A lone tryptophan sits amid aspartates and glutamates at this site on a bacterial DUF3052 domain-containing protein. The binder facing it is a 67-residue miniprotein with two helices. Every structure here is predicted, and every binding outcome is computed rather than measured.

Target: MDAQNRTGKQTDDEDQGSDPLVGLMRKLGLREDQIVVEYGDDEDVEPGVREAAAEAVGSPVEGESYDGVVDVVLLWWRDGEGDLADELMDTLTTLEEGGSIVLLTPGAGREDRVPAADVQDACTTCSMVASGAVNLGGWIGQRLVGRK

Starting binder: QDENERFQRRLHRRILSLIRMKRKIRKAFRKSENPEDRRFLQRLLRILRIIIIILMIILAIHIRQNQ

Folding the sequences together gives this model.
């Protein structure tokens, strides 16, 4: 019997309990050394997502004034903000080839929830494919990637 | 060659600046309660879409012609 009894609470010496949000960011495709920018930030966003994204990639998430090309865009979008396809096309101008958009939309129970058909239509218009929806507190995250 | 790359970077930055302005207008549109203001903001968003598309086409043509 070895001395490792690691089924309980973990110390912060080793992050073996892992932050659930960081794990969700990795499921959405965030990896070490990627450059991430965030659009659509407001008071209603899910707390801790920006910090979890930063931890997942190992650098701070950039704000809307960032002029460079990025690997991932965190895009907070609510129903009533206008044409999602138009926003996706604009967002593609800041993505590196092979980059992705993490679309963040309000979850069930919010009036500004985005219908799934609207996301699908916008993806079709922009030649993108959505994969893997995850719950992020009161929000839903989906990874959008370009179709060849 | 260097002059072409500088033009392309400057044009790309102008496009990004317009996109940022469009995002600010979109946020104002979401928060607006006045129907006349909402219609005005929608018109601005449509105009910016057209301008950005034109600038993107110009940039794409310039890149292709100077490869």
């Amino acid at each position: 019997m070895d001395a490792q009894n690691r089924t309980g609470k973990q110390t912060d010496d080793e992050d073996q309990g892992s932050d659930p949000l960081v794990g969700l960011m990795r499921k959405l495709g965030l990896r070490e050394d990627q450059i991430v920018v965030e659009y659509g930030d407001d008071e209603d966003v899910e707390p801790g997502v920006r910090e979890a994204a930063a931890e997942a990639v190992g650098s701070p998430v950039e704000g809307e004034s960032y002029d460079g090309v990025v690997d991932v865009v965190l895009l907070w979008w609510r129903d009533g903000e206008g044409d999602l396809a138009d926003e996706l096309m604009d967002t593609l101008t800041t993505l590196e080839e092979g980059g992705s958009i993490v679309l963040l939309t309000p979850g069930a129970g919010r009036e500004d929830r985005v219908p799934a058909a609207d996301v699908q239509d916008a993806c079709t218009t922009c030649s993108m494919v959505a994969s893997g929806a995850v719950n992020l507190g009161g929000w839903i995250g989906q990874r959008l990637v370009g179709r060849k | 060659q260097d002059e072409n790359e500088r033009f392309q970077r400057r044009l790309h930055r102008r496009i990004l600046s317009l996109i940022r302005m469009k995002r600010k207008i979109r946020k104002a549109f979401r928060k607006s309660e006045n129907p006349e203001d909402r219609r005005f903001l929608q018109r601005l968003l449509r105009i910016l879409r057209i301008i950005i598309i034109i600038l993107m086409i110009i940039l794409a043509i310039h890149i292709r012609q100077n490869q």

The binder's first helix lines up R20, K22, R23, R26, K27, R30 and K31 against the target's acids, with R26 resting on that tryptophan, W77. Its second helix adds R49, while binder L16, I19 and M56 supply nonpolar contact. Each step changes the parent, the best design so far.

Step 1. For the R13H+K22E+F29H+R49Y variant, the predicted strength of binding shrinks sharply. No reliable complex emerges. K22E puts an acid where lysine pairs with target D86 and D90, and R49Y removes the charge facing D83 and D86, so repulsion and lost pairing are plausible causes. The parent stays.

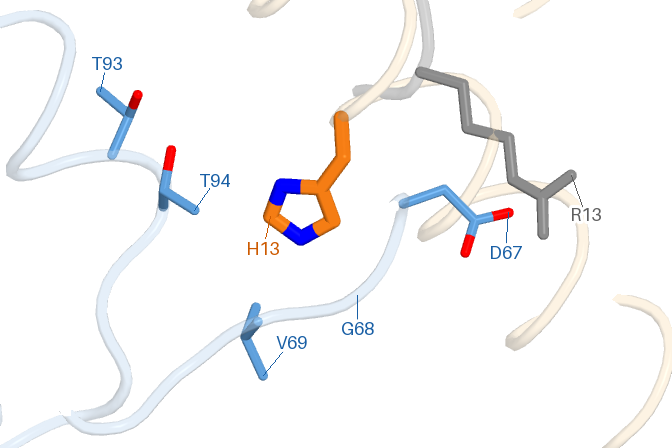
R13H near target D67, T93 and T94, with the old side chain gray, the new one orange and target residues blue. Dashes in these pictures mark polar contacts in a single prediction; a bond that most other predictions lack is treated as absent in the text.

Step 2. On prediction alone, R13K+K22N+R23I+K27G may well bind far less tightly than the parent. Its placement is uncertain. The changes strip away charges that pair with target D86, D90, E87 and D42, and isoleucine cannot replace binder R23's hydrogen bond to target T91.

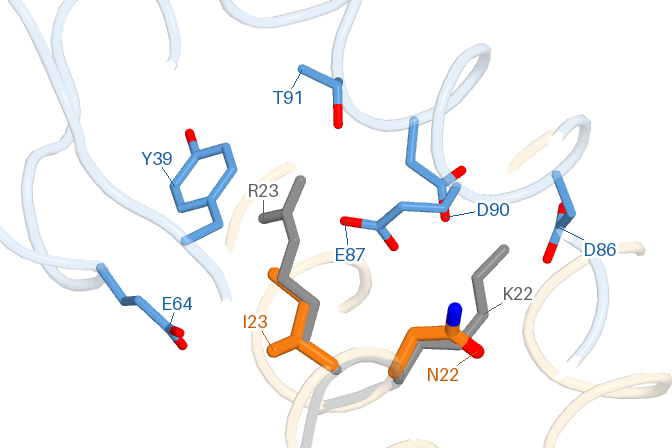
R23I and K22N, overlaid on the parent's pose, near target Y39, D86, E87 and D90.

Step 3. Computed against the parent, K22L+R49I is strongly negative for binding. The binder finds no convincing position. Both original residues form salt bridges with target D86 and its neighbors, which suggests that hydrocarbon alone cannot satisfy this acidic patch.

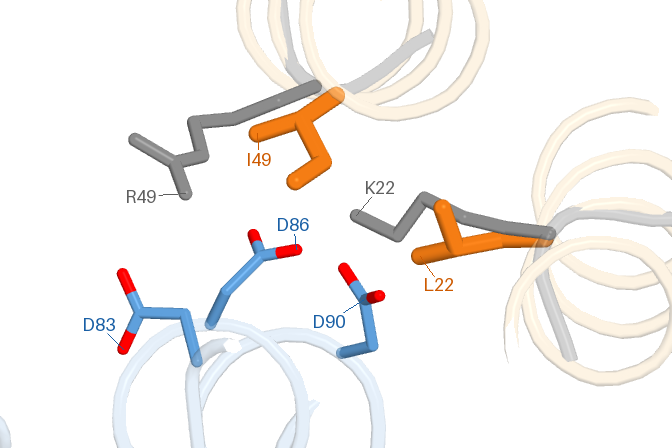
R49I and K22L, overlaid on the parent's pose, beside target D83, D86 and D90.

Step 4. For R20H+R30K+R49E+M56H, modelled binding weakens greatly. Binder H20 loses the salt bridge to target D67, and the shorter K30 holds E81 but lets go of D42. Binder E49 now presses a negative charge against target D86. A new hydrogen bond from H56 to target T93 apparently cannot compensate.

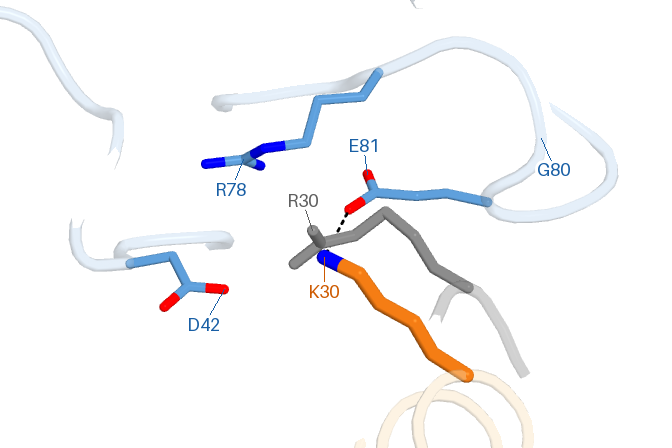
R30K among target D42, R78 and E81.

Step 5. The R20I+R26I+K27D+K31R variant is expected to bind much less tightly than the parent. No dependable arrangement is found. In the parent, R26 lies against target W77 while pairing with D86 and E87, a double role that isoleucine cannot fill. K27D also turns a partner of target D42 into a likely source of repulsion.

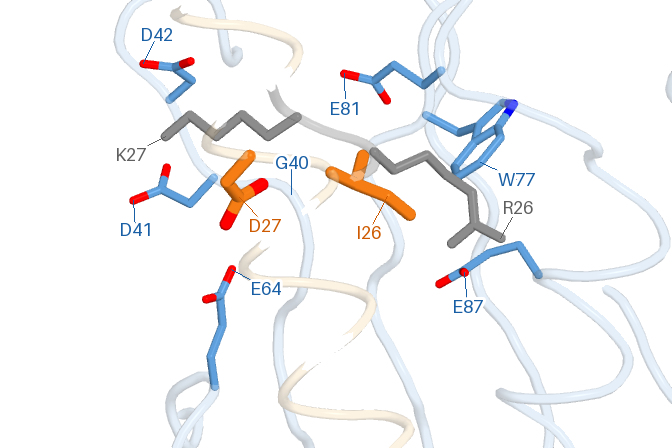
R26I and K27D near target D42, W77, E81 and E87.

Step 6. The computed outcome of R20I+K22R+R49N+M56I is strongly negative. The complex is too uncertain to read. Although binder position 22 stays positive, the charges facing target D67, D83 and D86 at positions 20 and 49 disappear, perhaps loosening both helices at once.

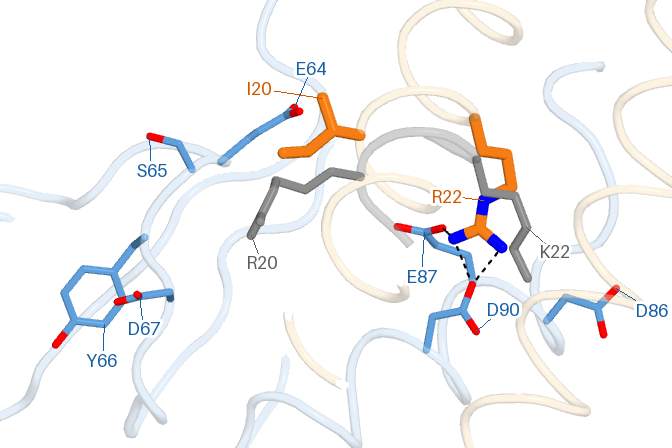
K22R and R20I near target D67, D86 and D90.

Step 7. With I19M+R20K+R30E+R49K, predicted binding strength drops steeply. The binder cannot be placed with confidence. Most of these changes are conservative, making R30E the natural suspect because it reverses a charge shared by target D42 and E81, but its effect is not isolated.

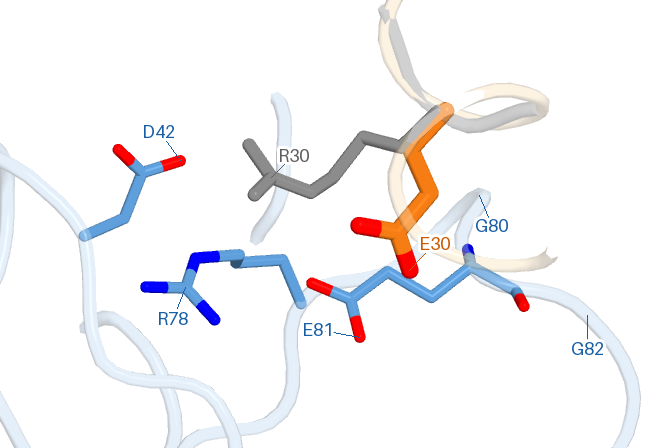
R30E, overlaid on the parent's pose, near target D42, R78 and E81.

Step 8. As modelled, R20E+R30L may well bind less tightly than the parent. Binder E20 sits near the like-charged target D67. L30 still touches target E81 but cannot form arginine's salt bridges to it or D42. Removing a positive charge from beside target R78 seems insufficient repayment.

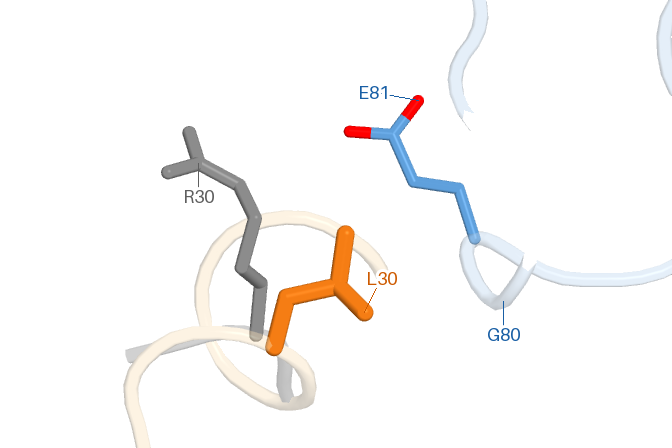
R30L by target G80 and E81, with the parent overlaid on the new pose.

Step 9. Computed against the parent, R26G+K27R+F29V+I52Y is very unfavorable for binding. No trustworthy pose results. Glycine leaves no side chain to cover target W77 or pair with nearby acids, and it tends to destabilize helices. Either effect could contribute.

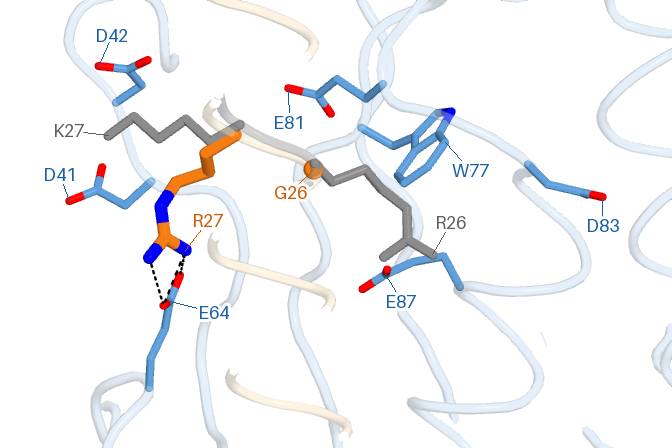
R26G and K27R near target D42, W77 and E87.

Step 10. For I19K+K22R, the expected strength of binding shrinks markedly. Binder K19 hydrogen-bonds to target T93 where isoleucine packed against it, and R22 keeps D90 but trades D86 for E87. Binder R23 loses its bond to target T91, and R26 its bridge to D86. Extra positive charge may be little use when it disturbs an existing network.

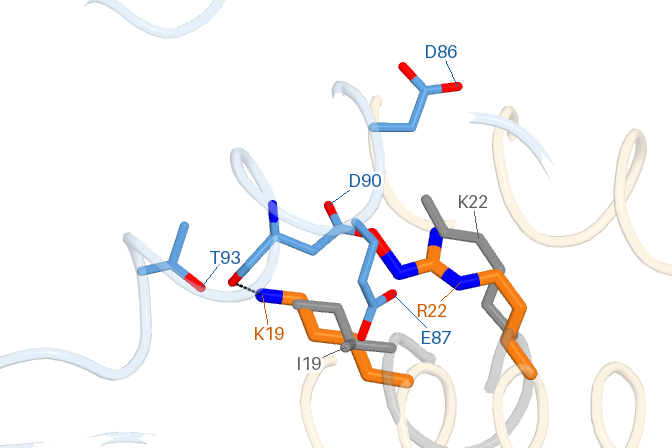
I19K and K22R facing target D86, E87, D90 and T93.

Step 11. The K22N+R26Y variant is predicted to bind far less tightly than the parent. Its docking is unresolved. Tyrosine could in principle lie against target W77, but neither new side chain offers a charge to D86, E87 or D90. The starting design remains the parent.

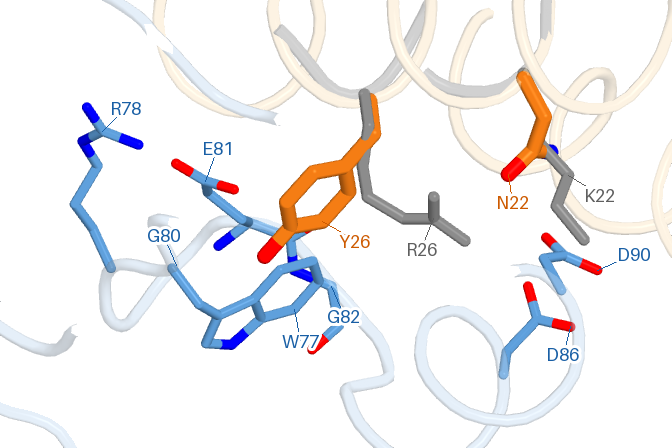
R26Y and K22N, overlaid on the parent's pose, near target W77, D86 and D90.

Step 12. The computed outcome of F29Y+Q42F+L45I+M56N is positive for binding, and this variant becomes the parent. Binder Y29 only grazes target G80, F42 and I45 make no consistent contact, and N56 gives up methionine's packing against target T93. The contacts do not explain the gain.

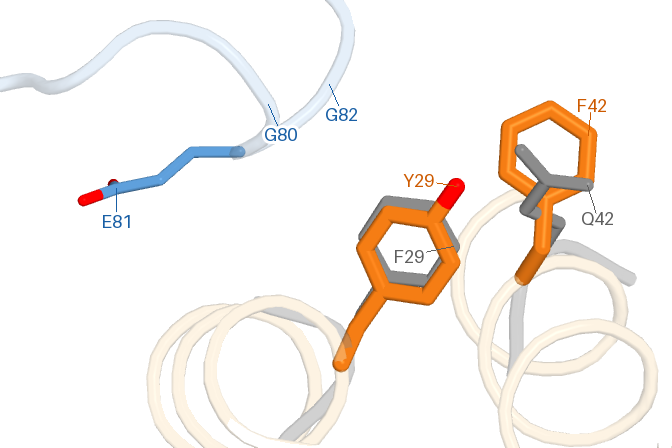
F29Y and Q42F near target G80, E81 and G82.

Step 13. For L16I+R23M+R26Q+R49V, predicted binding falls far below the new parent's. No clear binding mode remains. The replaced arginines pair with target E87, D86 and D83, and also lie against Y39 and W77. Methionine and glutamine retain some reach but no charge, which probably matters here.

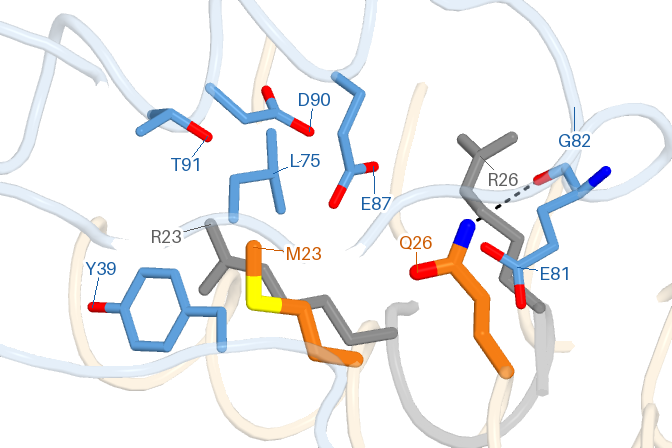
R23M and R26Q near target Y39, E81, E87 and T91.

Step 14. By prediction, H12Y+R13Q+L18A+Q65L may well bind more tightly than the parent, which it replaces. Binder Y12 brushes target D67, V69, T93 and T94, while A18 and L65 have no lasting contact. Q13 surrenders the salt bridge to target D67 that R13 makes in the outgoing parent, yet binder R20 gains a hydrogen bond to the target's Y66 backbone. This end may sit better, though no single change can claim the credit.

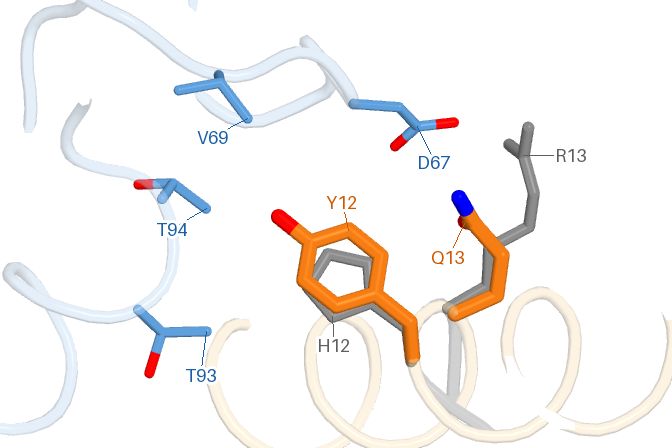
H12Y and R13Q beside target D67, V69, T93 and T94.

Step 15. Computed against that parent, Y12Q+Q13K+I15S+K27H is strongly negative. Binder positions 12, 13 and 15 lose their light contacts, H27 skims target D41 but no longer D42, and R20's bond to target Y66 disappears. Small contacts may add up, or serine may weaken the helix.

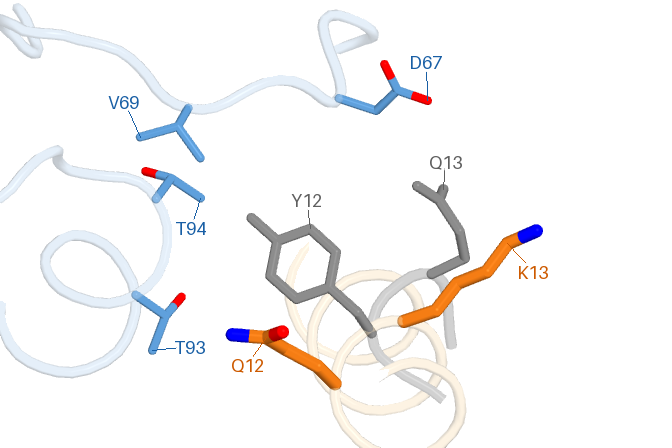
Y12Q and Q13K near target D67, V69 and T93.

Step 16. With Q13I+R20I+K27Y+R38P, modelled binding strength shrinks greatly. The pose becomes unreliable. The parent's R20 pairs with target D67 and hydrogen-bonds to the backbone of E64 and Y66, none of which an isoleucine side chain can do. Proline may also distort the binder's second helix.

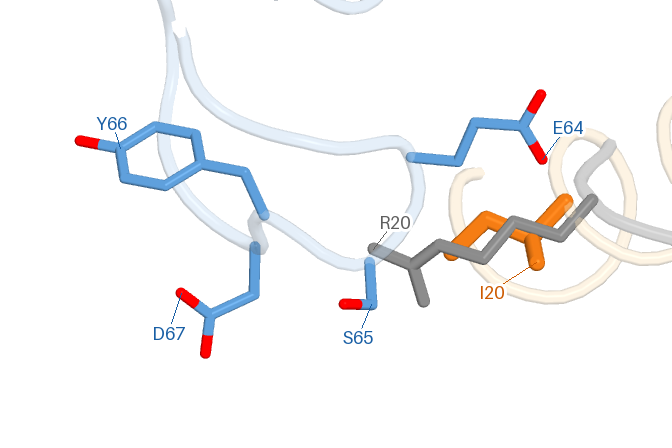
R20I beside target E64, S65, Y66 and D67.

Step 17. The K31H+N34D variant is expected to bind more tightly than the parent and is carried forward. Binder H31 exchanges lysine's salt bridge with target D42 for a hydrogen bond and close packing, while D34, in the binder's loop, makes no regular contact. Binder L16 and F42 settle against target T94 and G82 respectively, although R26 loses its bridge to D86. A snugger fit may outweigh the lost charge pairs.

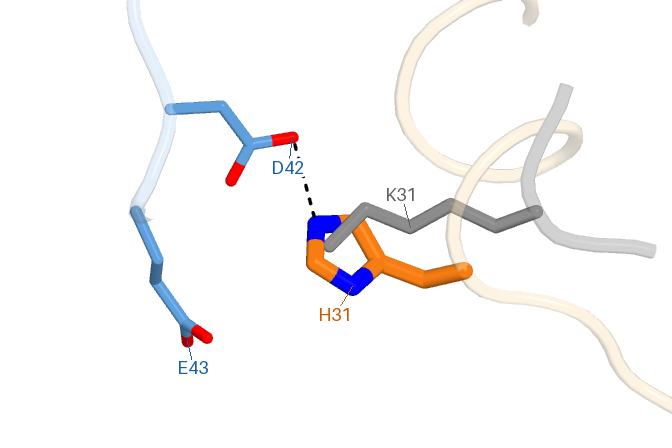
K31H next to target D42 and E43.

Step 18. The computed outcome of I19A+R26K+R30E+R49G is heavily negative. No credible complex is obtained. Alanine offers target D90 and T93 less surface, glycine removes the partner of target D83, and binder E30 again brings an acid to the position facing D42 and E81. Any of these could contribute.

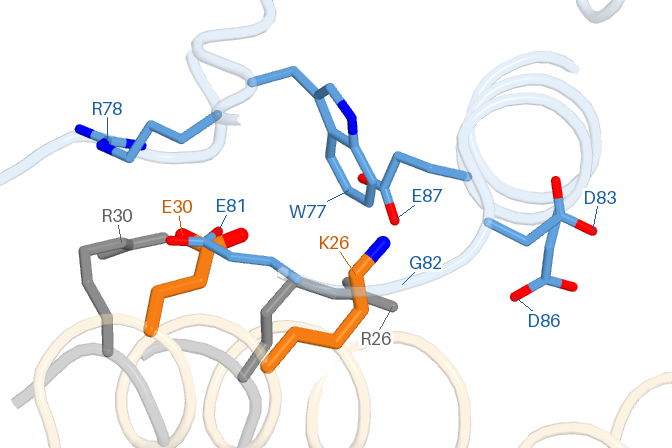
R26K and R30E, overlaid on the parent's pose, near target W77, E81 and E87.

Step 19. For I19N+R20K+R23F+F42Y, the predicted strength of binding shrinks. Binder F23 nestles against target Y39, G40, L75 and E87, but forfeits arginine's salt bridge to E87 and hydrogen bond to T91. K20 keeps the backbone bonds without pairing with target D67, and N19 makes only faint contact. Added packing, including binder Y42 against target E81, seems not to cover these losses.

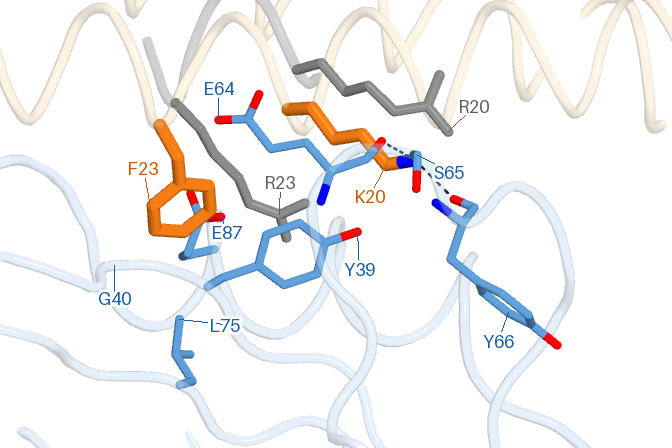
R23F and R20K near target Y39, E64, Y66, L75 and E87.

The best design is the step 17 variant, predicted to bind far better than the start, with a confidently modelled interface. It carries H12Y+R13Q+L18A+F29Y+K31H+N34D+Q42F+L45I+M56N+Q65L.

Final binder: QDENERFQRRLYQRILSAIRMKRKIRKAYRHSEDPEDRRFLFRLIRILRIIIIILNIILAIHIRLNQ

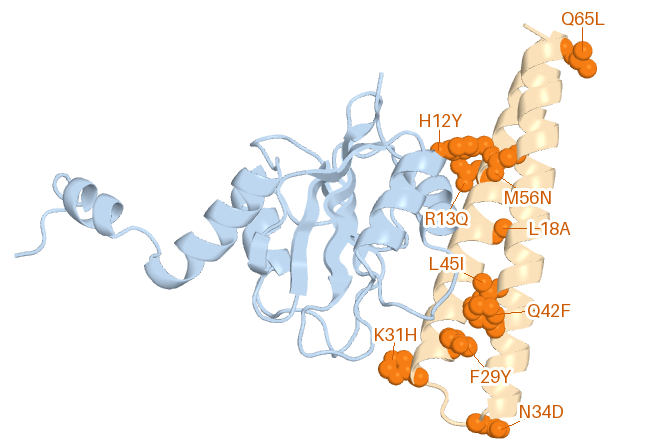
The final complex, with the target pale blue, the binder pale orange and side chains that differ from the start as orange spheres.

The predictions favor a core of long, positive binder side chains: R20 for target D67 and the adjacent backbone, K22 for D86 and D90, R23 for Y39, E87 and T91, R26 for W77, E81 and E87, R30 for D42 and E81, and R49 for D83. Arginine probably suits this surface because it can pair, hydrogen-bond and pack at once. Binder I19 adds nonpolar contact with target D90 and T93. Every variant that alters this core fares worse, although the changes always come in groups, so individual contributions remain inferred.

Around the core, the predictions favor packing, often by rings: binder Y12 on target T93, L16 on T94, Y29 on E81, H31 on D42 and F42 on G82. They disfavor acids facing the target's acids, neutral replacements for the core's charges, and combinations that put glycine or proline in the helices. Nor do they reward simply adding positive charge. The favored binder keeps its charged core and refines the fit at its edges.